Mutating a minibinder against threonylcarbamoyl-AMP synthase

Target, threonylcarbamoyl-AMP synthase from an Actinomycetes bacterium: MIEQGDGDNDLDIERAASLLRSDALVAFPTETVYGLGCNARSTTAISRLYAVKSRPTNHPVIVHLALDAPIDEWAVRVPDWANVLAQSFWPGPLTLVLPKRPDVLDALTGGHPSIGLRVPAQKVAQALLKSFGDGVAAPSANRFGRVSPTSASAVVAELGDEIDFVLDGGACSLGVESTIVDCTKVSPTILRPGGVTREEIISVLGSAVLVKNADGSTPAPGTLSTHYSPQARVVLTTANELSNSINSESRPDSKGKTHIGLLALADDLKYFDQTNSPEVMILNSPINVKQYARVLYESLRTADINNLAVVIAVLPPSSGLGEAVCDRLTRATGRANFGLKSEKIIL

Starting binder: MLFLSKEEWLRILRPLQAAVVEVFEEYMNRTVEEKIRRMAEEGDPGYDPTGRDPDNEALYLSHEEDPIEDFLIELLAFVNAAIKFVESQ

Modelled complex:
Amino acid sequence: MIEQGDGDNDLDIERAASLLRSDALVAFPTETVYGLGCNARSTTAISRLYAVKSRPTNHPVIVHLALDAPIDEWAVRVPDWANVLAQSFWPGPLTLVLPKRPDVLDALTGGHPSIGLRVPAQKVAQALLKSFGDGVAAPSANRFGRVSPTSASAVVAELGDEIDFVLDGGACSLGVESTIVDCTKVSPTILRPGGVTREEIISVLGSAVLVKNADGSTPAPGTLSTHYSPQARVVLTTANELSNSINSESRPDSKGKTHIGLLALADDLKYFDQTNSPEVMILNSPINVKQYARVLYESLRTADINNLAVVIAVLPPSSGLGEAVCDRLTRATGRANFGLKSEKIIL
Amino acid sequence: MLFLSKEEWLRILRPLQAAVVEVFEEYMNRTVEEKIRRMAEEGDPGYDPTGRDPDNEALYLSHEEDPIEDFLIELLAFVNAAIKFVESQ
């Protein structure tokens, strides 16, 4: 069993910080997901992090900073509007991609000229970062390409024999990863939707914002893996098509055995009668999109714990935080259901 | 702004702003997977389409050179600035 600490215990936070200084790998909570952290100034620690994650060495990682840490130790040519975003949303679930300072390790960015920075809001993360006294490089604390962990127990289940310490700060309050904004161009561009919504960014900047979403495009030939995915196959549907989707995924040879997980807003399930659908397990029925985000990854992990063959997810409305939830669900499908997003044509 | 009122300029500029955003996003929806595939084909040892990482894809896409993308980004910057100027009148 891996060493674990309590995020409410100052000595356990100091233990985790001491381990980071010794080039150890420390999993820690944020408001979004658990991160697997290492000393961002140590090539040895970064190499070990990449090896544990099975992450290619040129795949960049996000550096997490304490509140009031100077970003000019990591980045240069920061646009004024990027500073406005930092002032408005840090600490919080926002990552800014900025031009990298030349003296920051290339291992953090895979040799690319930009760096992702974030000041997380979670109190345990901030206490750890403050105690460590420098930046912590941290991808999500899951195996590469898998569902991101939102609890310490999920981290232990995924990586428990390969890392040195897990700092338990409870379940993540948001459940989906940070918003990533490209700040290297003259117009702000969202590279990944997340906990800071597009609408919030537009409101703060007083200007329109672009979205450049890799998984919002047509499937690439030869792609065999998915992101944010459980072992179960993920199928997307709408409330109106739910019955058809259940019928399509029901196995005639299952003899009524439960093999379908169902994830949907409670309002989208108001006419669903589980007693007439023994093949279905309701994984979660959040009451709003904020709760949907919070339970998304836990629900997908629950499907695998129960060895379900398929998860049927009813898409929430795609505005606000729903944009992030829909993005993660789409990526989880391996693009089999991507046709739901391909209705507009480039003019 | 000598010949149009504030409101008349905004009636032109705001639909233009929305159109630039829509064209950019439709362009990305059609091209981003091809950009990712090209990165793999060019022998980028860090880019593996079978083990794609959304953080990595976001950061890689910030480095990709695309003159159509760059034009739309700069056009939006111009339109955003024009709207702010008109609103300040």
């Amino acid at each position: 069993m891996i060493e674990q600490g309590d995020g409410d215990n100052d000595l356990d936070i100091e233990r985790a910080a001491s381990l980071l200084r010794s080039d150890a790998l420390v999993a820690f909570p944020t408001e979004t997901v658990y991160g697997l952290g290492c000393n961002a100034r140590s090539t040895t620690a970064i190499s070990r992090l990449y090896a544990v994650k099975s992450r290619p060495t040129n795949h960049p990682v996000i550096v997490h900073l304490a509140l009031d840490a100077p970003i000019d130790e990591w980045a240069v040519r920061v646009p004024d509007w990027a500073n406005v975003l930092a002032q408005s949303f840090w600490p919080g679930p926002l990552t800014l991609v900025l031009p990298k300072r030349p003296d920051v390790l290339d291992a953090l960015t895979g040799g690319h000229p930009s760096i992702g920075l974030r000041v997380p809001a979670q109190k345990v993360a901030q206490a750890l970062l403050k105690s460590f006294g420098d930046g912590v490089a941290a991808p999500s604390a899951n195996r590469f390409g898998r569902v991101s962990p939102t609890s310490a127990s999920a981290v232990v289940a995924e990586l428990g024999d390969e890392i040195d310490f897990v700092l338990d700060g409870g379940a993540c309050s948001l459940g989906v990863e940070s918003t990533i904004v490209d700040c290297t161009k003259v117009s702000p561009t969202i590279l990944r939707p997340g906990g800071v919504t597009r609408e919030e960014i537009i409101s703060v900047l007083g200007s329109a914002v672009l979205v450049k979403n890799a998984d919002g495009s047509t499937p690439a030939p030869g792609t065999l893996s998915t992101h944010y995915s459980p072992q179960a196959r993920v199928v997307l549907t709408t409330a109106n098509e739910l019955s058809n989707s259940i019928n399509s995924e029901s196995r005639p040879d299952s003899k009524g055995k439960t093999h379908i997980g169902l994830l949907a807003l409670a309002d989208d399930l108001k006419y669903f009668d589980q007693t007439n659908s023994p093949e279905v397990m309701i994984l979660n029925s959040p009451i709003n999109v904020k709760q949907y985000a919070r339970v998304l990854y836990e629900s997908l992990r629950t499907a695998d714990i129960n060895n379900l063959a398929v998860v049927i997810a009813v898409l929430p409305p795609s505005s606000g935080l729903g944009e992030a939830v829909c993005d993660r669900l789409t990526r989880a499908t391996g693009r089999a259901n991507f046709g739901l997003k391909s209705e507009k044509i480039i003019l | 702004m000598l010949f149009l009122s504030k409101e008349e300029w905004l009636r032109i500029l705001r639909p233009l702003q929305a159109a630039v955003v829509e064209v950019f996003e439709e362009y990305m929806n059609r091209t981003v997977e091809e950009k990712i595939r090209r990165m793999a084909e060019e022998g980028d040892p860090g880019y593996d389409p079978t083990g794609r990482d959304p953080d990595n894809e976001a950061l890689y896409l910030s480095h990709e050179e695309d003159p159509i993308e760059d034009f739309l980004i700069e056009l939006l910057a111009f339109v955003n600035a024009a709207i702010k100027f008109v609103e300040s009148q």

The site consisted largely of target loops. The binder's first and third helices lay along the target's Leu205 to Pro219 stretch, while its second helix reached toward target Pro60, Val97, Ile180 and Arg192. All structures and outcomes here were computed rather than measured, so real binding may differ. Each trial was compared with the template, meaning the best design up to that point.

Trial 1. With Arg30Leu applied, predicted binding to the target was reduced. Arg30, in the first helix, had only grazed target Ile346, and leucine made no steady contact. So small a loss explained little, though an exposed position may have suited a charged side chain better. The mutation was dropped.

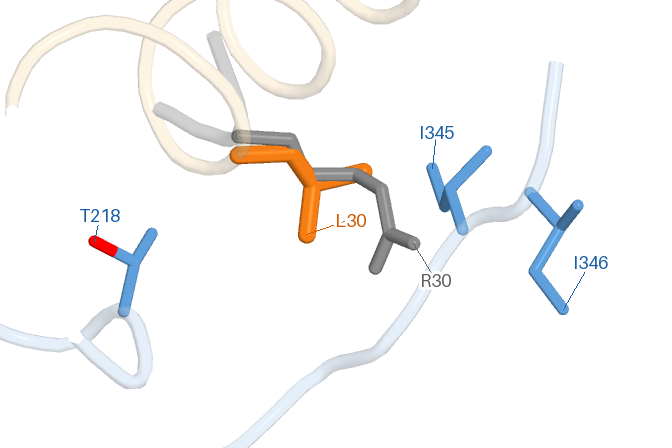
Arg30Leu near target Thr218, Ile345 and Ile346, with the old side chain gray, the new one orange and target residues blue. Here and below, any dashes link polar atoms that lie close in one sampled model; the text counts only contacts that most of the models share.

Trial 2. The Glu33Asp variant was predicted to bind about as well as the template. Glu33, also in the first helix, had rested against target Ser217, Thr218 and Pro219. The shorter aspartate lost that packing and remained near the like charge of target Asp215. Those contacts apparently counted for little, and the template stayed unchanged.

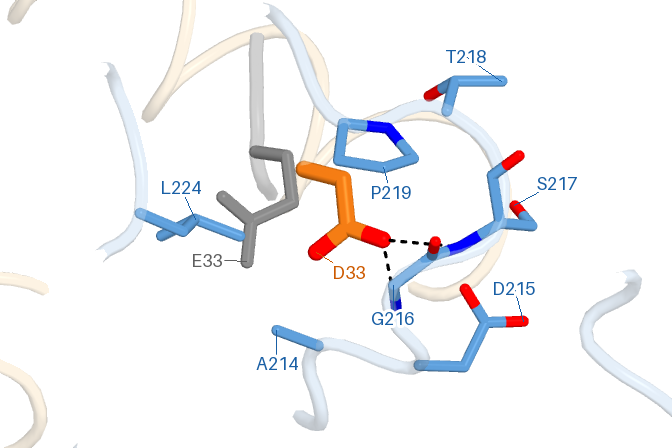
Glu33Asp beside the target's Ala214 to Pro219 stretch.

Trial 3. With Phe24Ala, the modelled association with the target improved. The ring had touched target Thr189, Leu210 and Lys212, whereas alanine reached only Leu210. Further along the first helix, binder Met28 gained contact with target Leu210, Val32 met target Lys212, and Asn29 hydrogen-bonded to the backbone of target Asn213. Removing bulk probably let this helix settle better, outweighing some lost contacts on the third helix. This became the template.

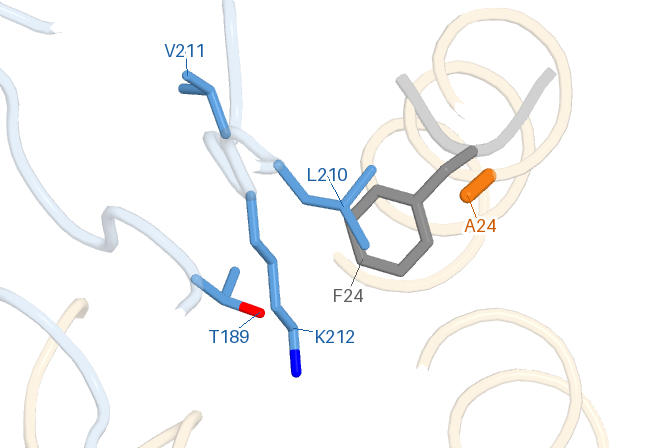
Phe24Ala with target Thr189, Leu210, Val211 and Lys212.

Trial 4. When introduced into the first helix, Thr31Arg improved predicted binding. Neither residue held a steady target contact, so the effect was presumably indirect, perhaps because arginine favors a helix more than the beta-branched threonine does. Elsewhere, binder Tyr47 met target Ala220, Arg52 hydrogen-bonded to target Gln231, and Asp55 bonded to the backbone of target Ser140. Arg31 was carried forward.

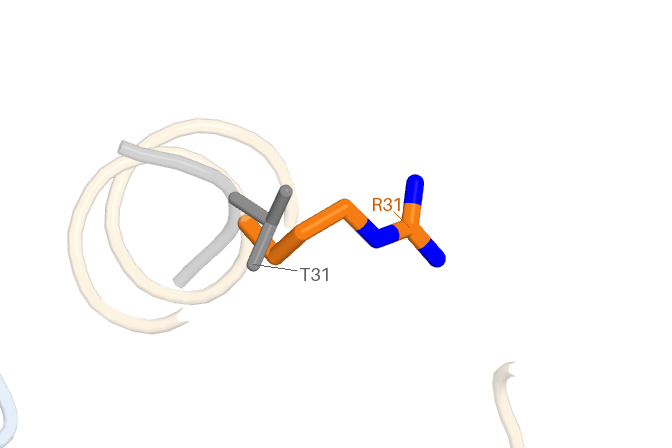
Thr31Arg, with no target residue close enough to be drawn.

Trial 5. According to the model, Asp53Val likely diminished binding. Asp53, in the loop before the second helix, had hydrogen-bonded to target Asn142 and lain against Gly145. Valine's side chain cannot make that bond, and it ended up beside target Ser225 and His227 as the binder shifted. The aspartate seemed to help locate the loop, and it was retained.

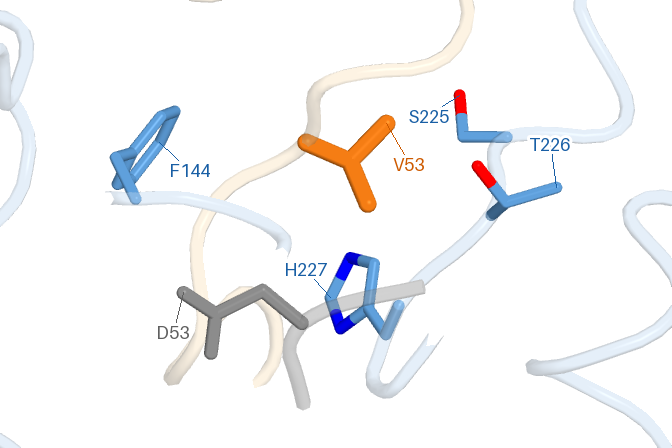
Asp53Val near target Phe144, Ser225 and His227, with the old binder laid onto the new pose.

Trial 6. With Asn80Glu applied, expected binding was maintained. Both residues at this third-helix position touched target Ser207 and hydrogen-bonded to the backbone of Ala208, and glutamate added some packing against Ala208. Either polar side chain apparently served, so the template kept Asn80.

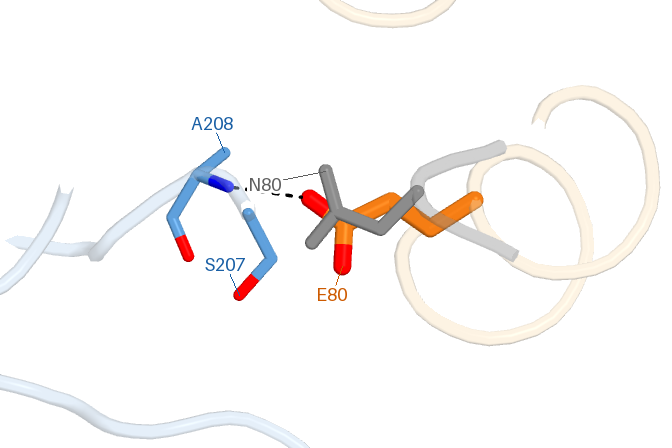
Asn80Glu with target Ser207 and Ala208.

Trial 7. The variant combining Glu33Asp and Leu59Met was predicted to bind better. Glu33 had only brushed target Thr218, but Asp33 now hydrogen-bonded to the target backbone from Asp215 to Ser217 and to the Ser217 side chain. In the second helix, Leu59 had touched target Pro60 and Ile180, and the longer, more flexible methionine also reached Val61, Ile62 and Val97. Fuller contact with this hydrophobic patch was a plausible benefit. However, Glu33Asp had been neutral only on an earlier template and behaved differently here, so neither mutation could take sole credit. Both entered the template.

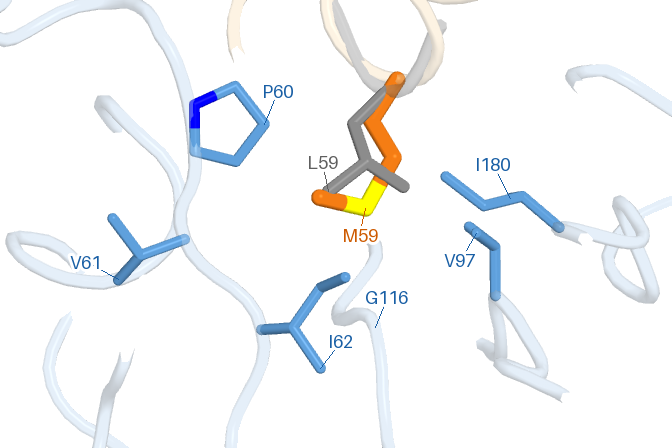
Leu59Met among target Pro60, Val61, Ile62, Val97 and Ile180.

Trial 8. With Met39Thr and Leu61Ala together, the computed association deteriorated sharply. Met39, in the first helix, had been in marginal contact with target His59, which threonine lost. In the second helix, both Leu61 and alanine just skimmed target Lys212. These contacts hardly explained the shifted pose. The larger side chains may have supported the binder's own fold, but their effects could not be separated, and both mutations were discarded.

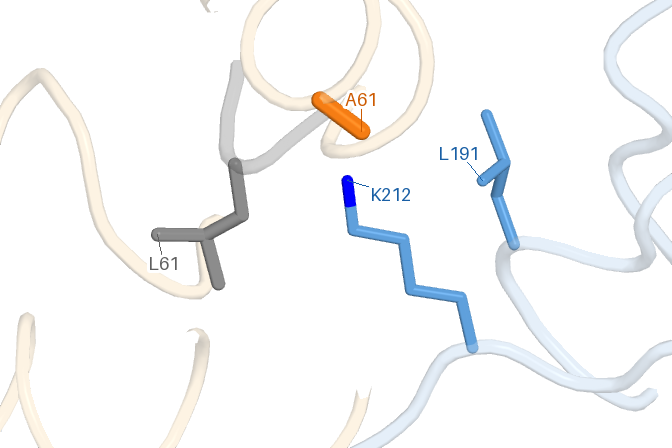
Leu61Ala near target Leu191 and Lys212.

Trial 9. When introduced into the template, Arg31His severely impaired predicted binding. Arg31 had sat near the like charge of target Lys212, while histidine had no steady contact. The pose moved, and binder Asp33 lost its bonds to the backbone of target Asp215 and Gly216. Direct contacts offered no explanation, but histidine, like threonine, is a poorer helix former than arginine. Arg31 stayed.

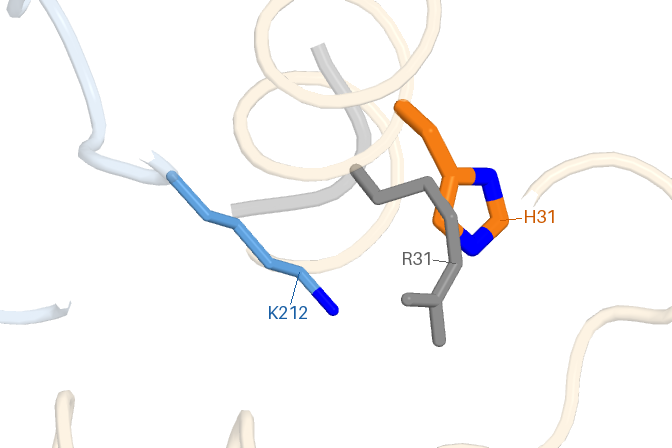
Arg31His near target Lys212.

Trial 10. Going by the model, Glu74Arg likely had no real effect on binding. Glu74, in the third helix, had leaned on target Val186, which arginine only grazed. Tolerance of a charge reversal suggested a peripheral position, and the template was left alone.

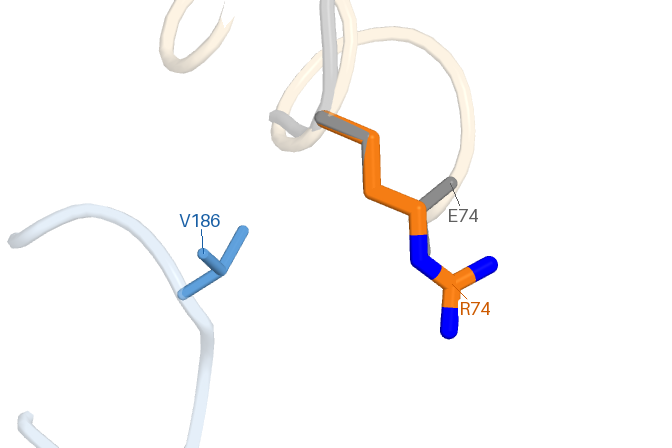
Glu74Arg beside target Val186.

Trial 11. With Arg52Ile applied, binding was predicted to weaken. From the binder's loop, Arg52 had formed a salt bridge with target Asp304, hydrogen-bonded to the backbone of Ala232, and lain against Arg146, Val147, Gln231 and Ala332. Isoleucine made only a backbone hydrogen bond to target His227. It presumably lacked both the reach and the charge for this spot, and was not kept.

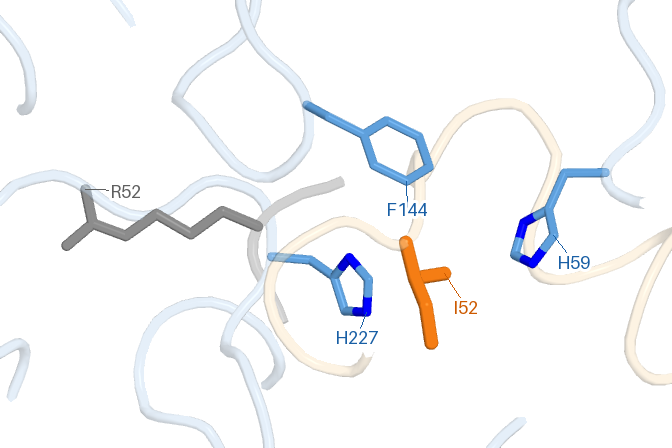
Arg52Ile with target His59, Phe144 and His227, the old binder laid onto the new pose.

Trial 12. The Met28Tyr variant bound far worse in the prediction. Met28 had nestled against target Leu210 and Lys212, and tyrosine kept only Lys212. The pose shifted, and binder Val32 lost its hold on target Lys212 through Ala214. As at position 24, an aromatic ring seemed too bulky for this face of the first helix, so Met28 remained.

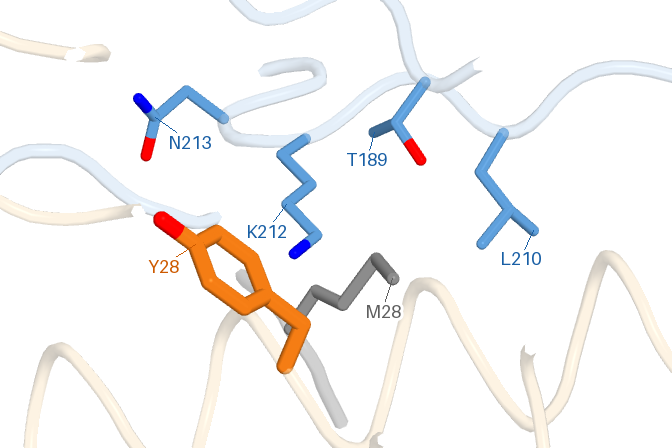
Met28Tyr with target Thr189, Leu210, Lys212 and Asn213.

Trial 13. With Asp55Phe, the modelled association became much poorer. Binder Asp55, early in the second helix, had made salt bridges with target Arg55 and Arg192 and hydrogen-bonded to the backbone of Ser140. In a shifted pose, phenylalanine lay against target Pro60, Val61, Ile62 and Ile180, the patch that binder Met59 had covered in the template. Hydrophobic packing apparently could not replace a carboxylate paired with arginines, and the mutation was rejected.

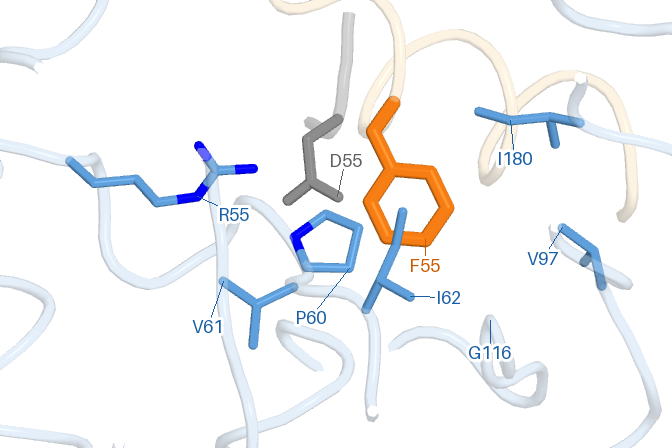
Asp55Phe with target Arg55, Pro60, Val61, Ile62 and Ile180, the old binder laid onto the new pose.

Trial 14. When introduced together, Ala40Leu and Gly51Asp greatly impaired predicted binding. Ala40, in the first helix, had touched target Pro221, whereas leucine met Ala220. Gly51, in the loop, had been in light contact with target Arg331, Ala332 and Arg335, but aspartate lay against Phe144 as the binder moved. Added bulk or lost glycine flexibility could have been responsible. Neither mutation was tested alone, and neither was kept.

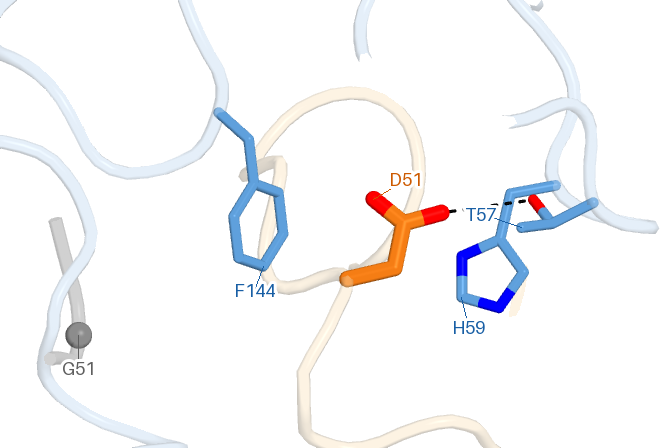
Gly51Asp near target Thr57, His59 and Phe144, with the old binder laid onto the new pose.

Trial 15. From what the model showed, Asn56Trp likely diminished binding. Asn56, in the second helix, had hydrogen-bonded to target His59 through both backbone and side chain, and had touched Phe144. Tryptophan still bonded to His59 and rested against it, but lost the backbone bond and the Phe144 contact. Binder Arg52 also lost its salt bridge to target Asp304, suggesting that the large ring disturbed the neighboring loop. Asn56 was retained.

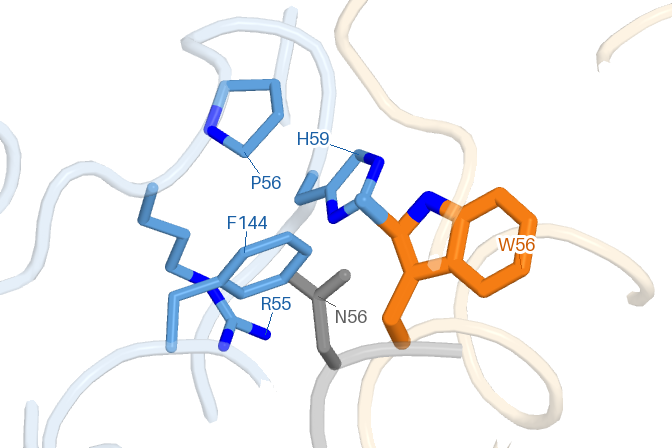
Asn56Trp with target Arg55, Pro56, His59 and Phe144.

The best design overall came from trial 7 and carried Phe24Ala, Thr31Arg, Glu33Asp and Leu59Met. It was predicted to bind far better than the starting binder, with a confidently modelled interface.

Final binder: MLFLSKEEWLRILRPLQAAVVEVAEEYMNRRVDEKIRRMAEEGDPGYDPTGRDPDNEAMYLSHEEDPIEDFLIELLAFVNAAIKFVESQ

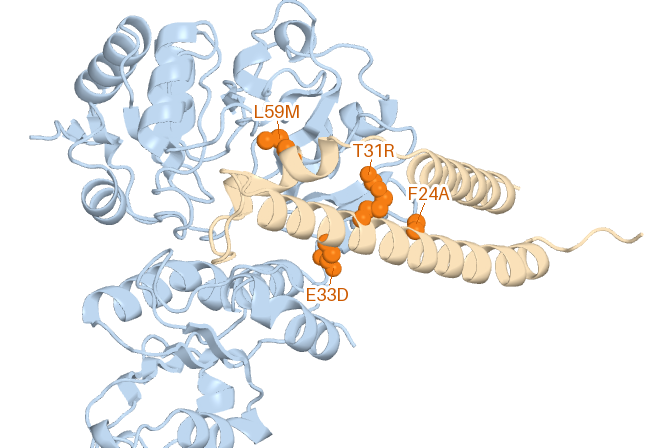
The final complex, with the target pale blue, the binder pale orange and the side chains that differ from the start as orange spheres.

For this target, the predictions favored a polar core of contacts: binder Arg52 reaching target Asp304, Asp53 bonding to target Asn142, Asp55 pairing with target Arg55 and Arg192, and Asn56 meeting target His59. Hydrophobic replacements at each of these fared worse. Against target Leu210 and Lys212, the predictions preferred a small residue at binder position 24 and a flexible methionine at 28, with aromatic rings best avoided. Met59 on the target's hydrophobic patch and Asp33 on its Asp215 to Ser217 loop were favored as a pair. Arginines at binder positions 30 and 31 were worth keeping despite little direct contact, while positions 74 and 80 tolerated the charged alternatives tried.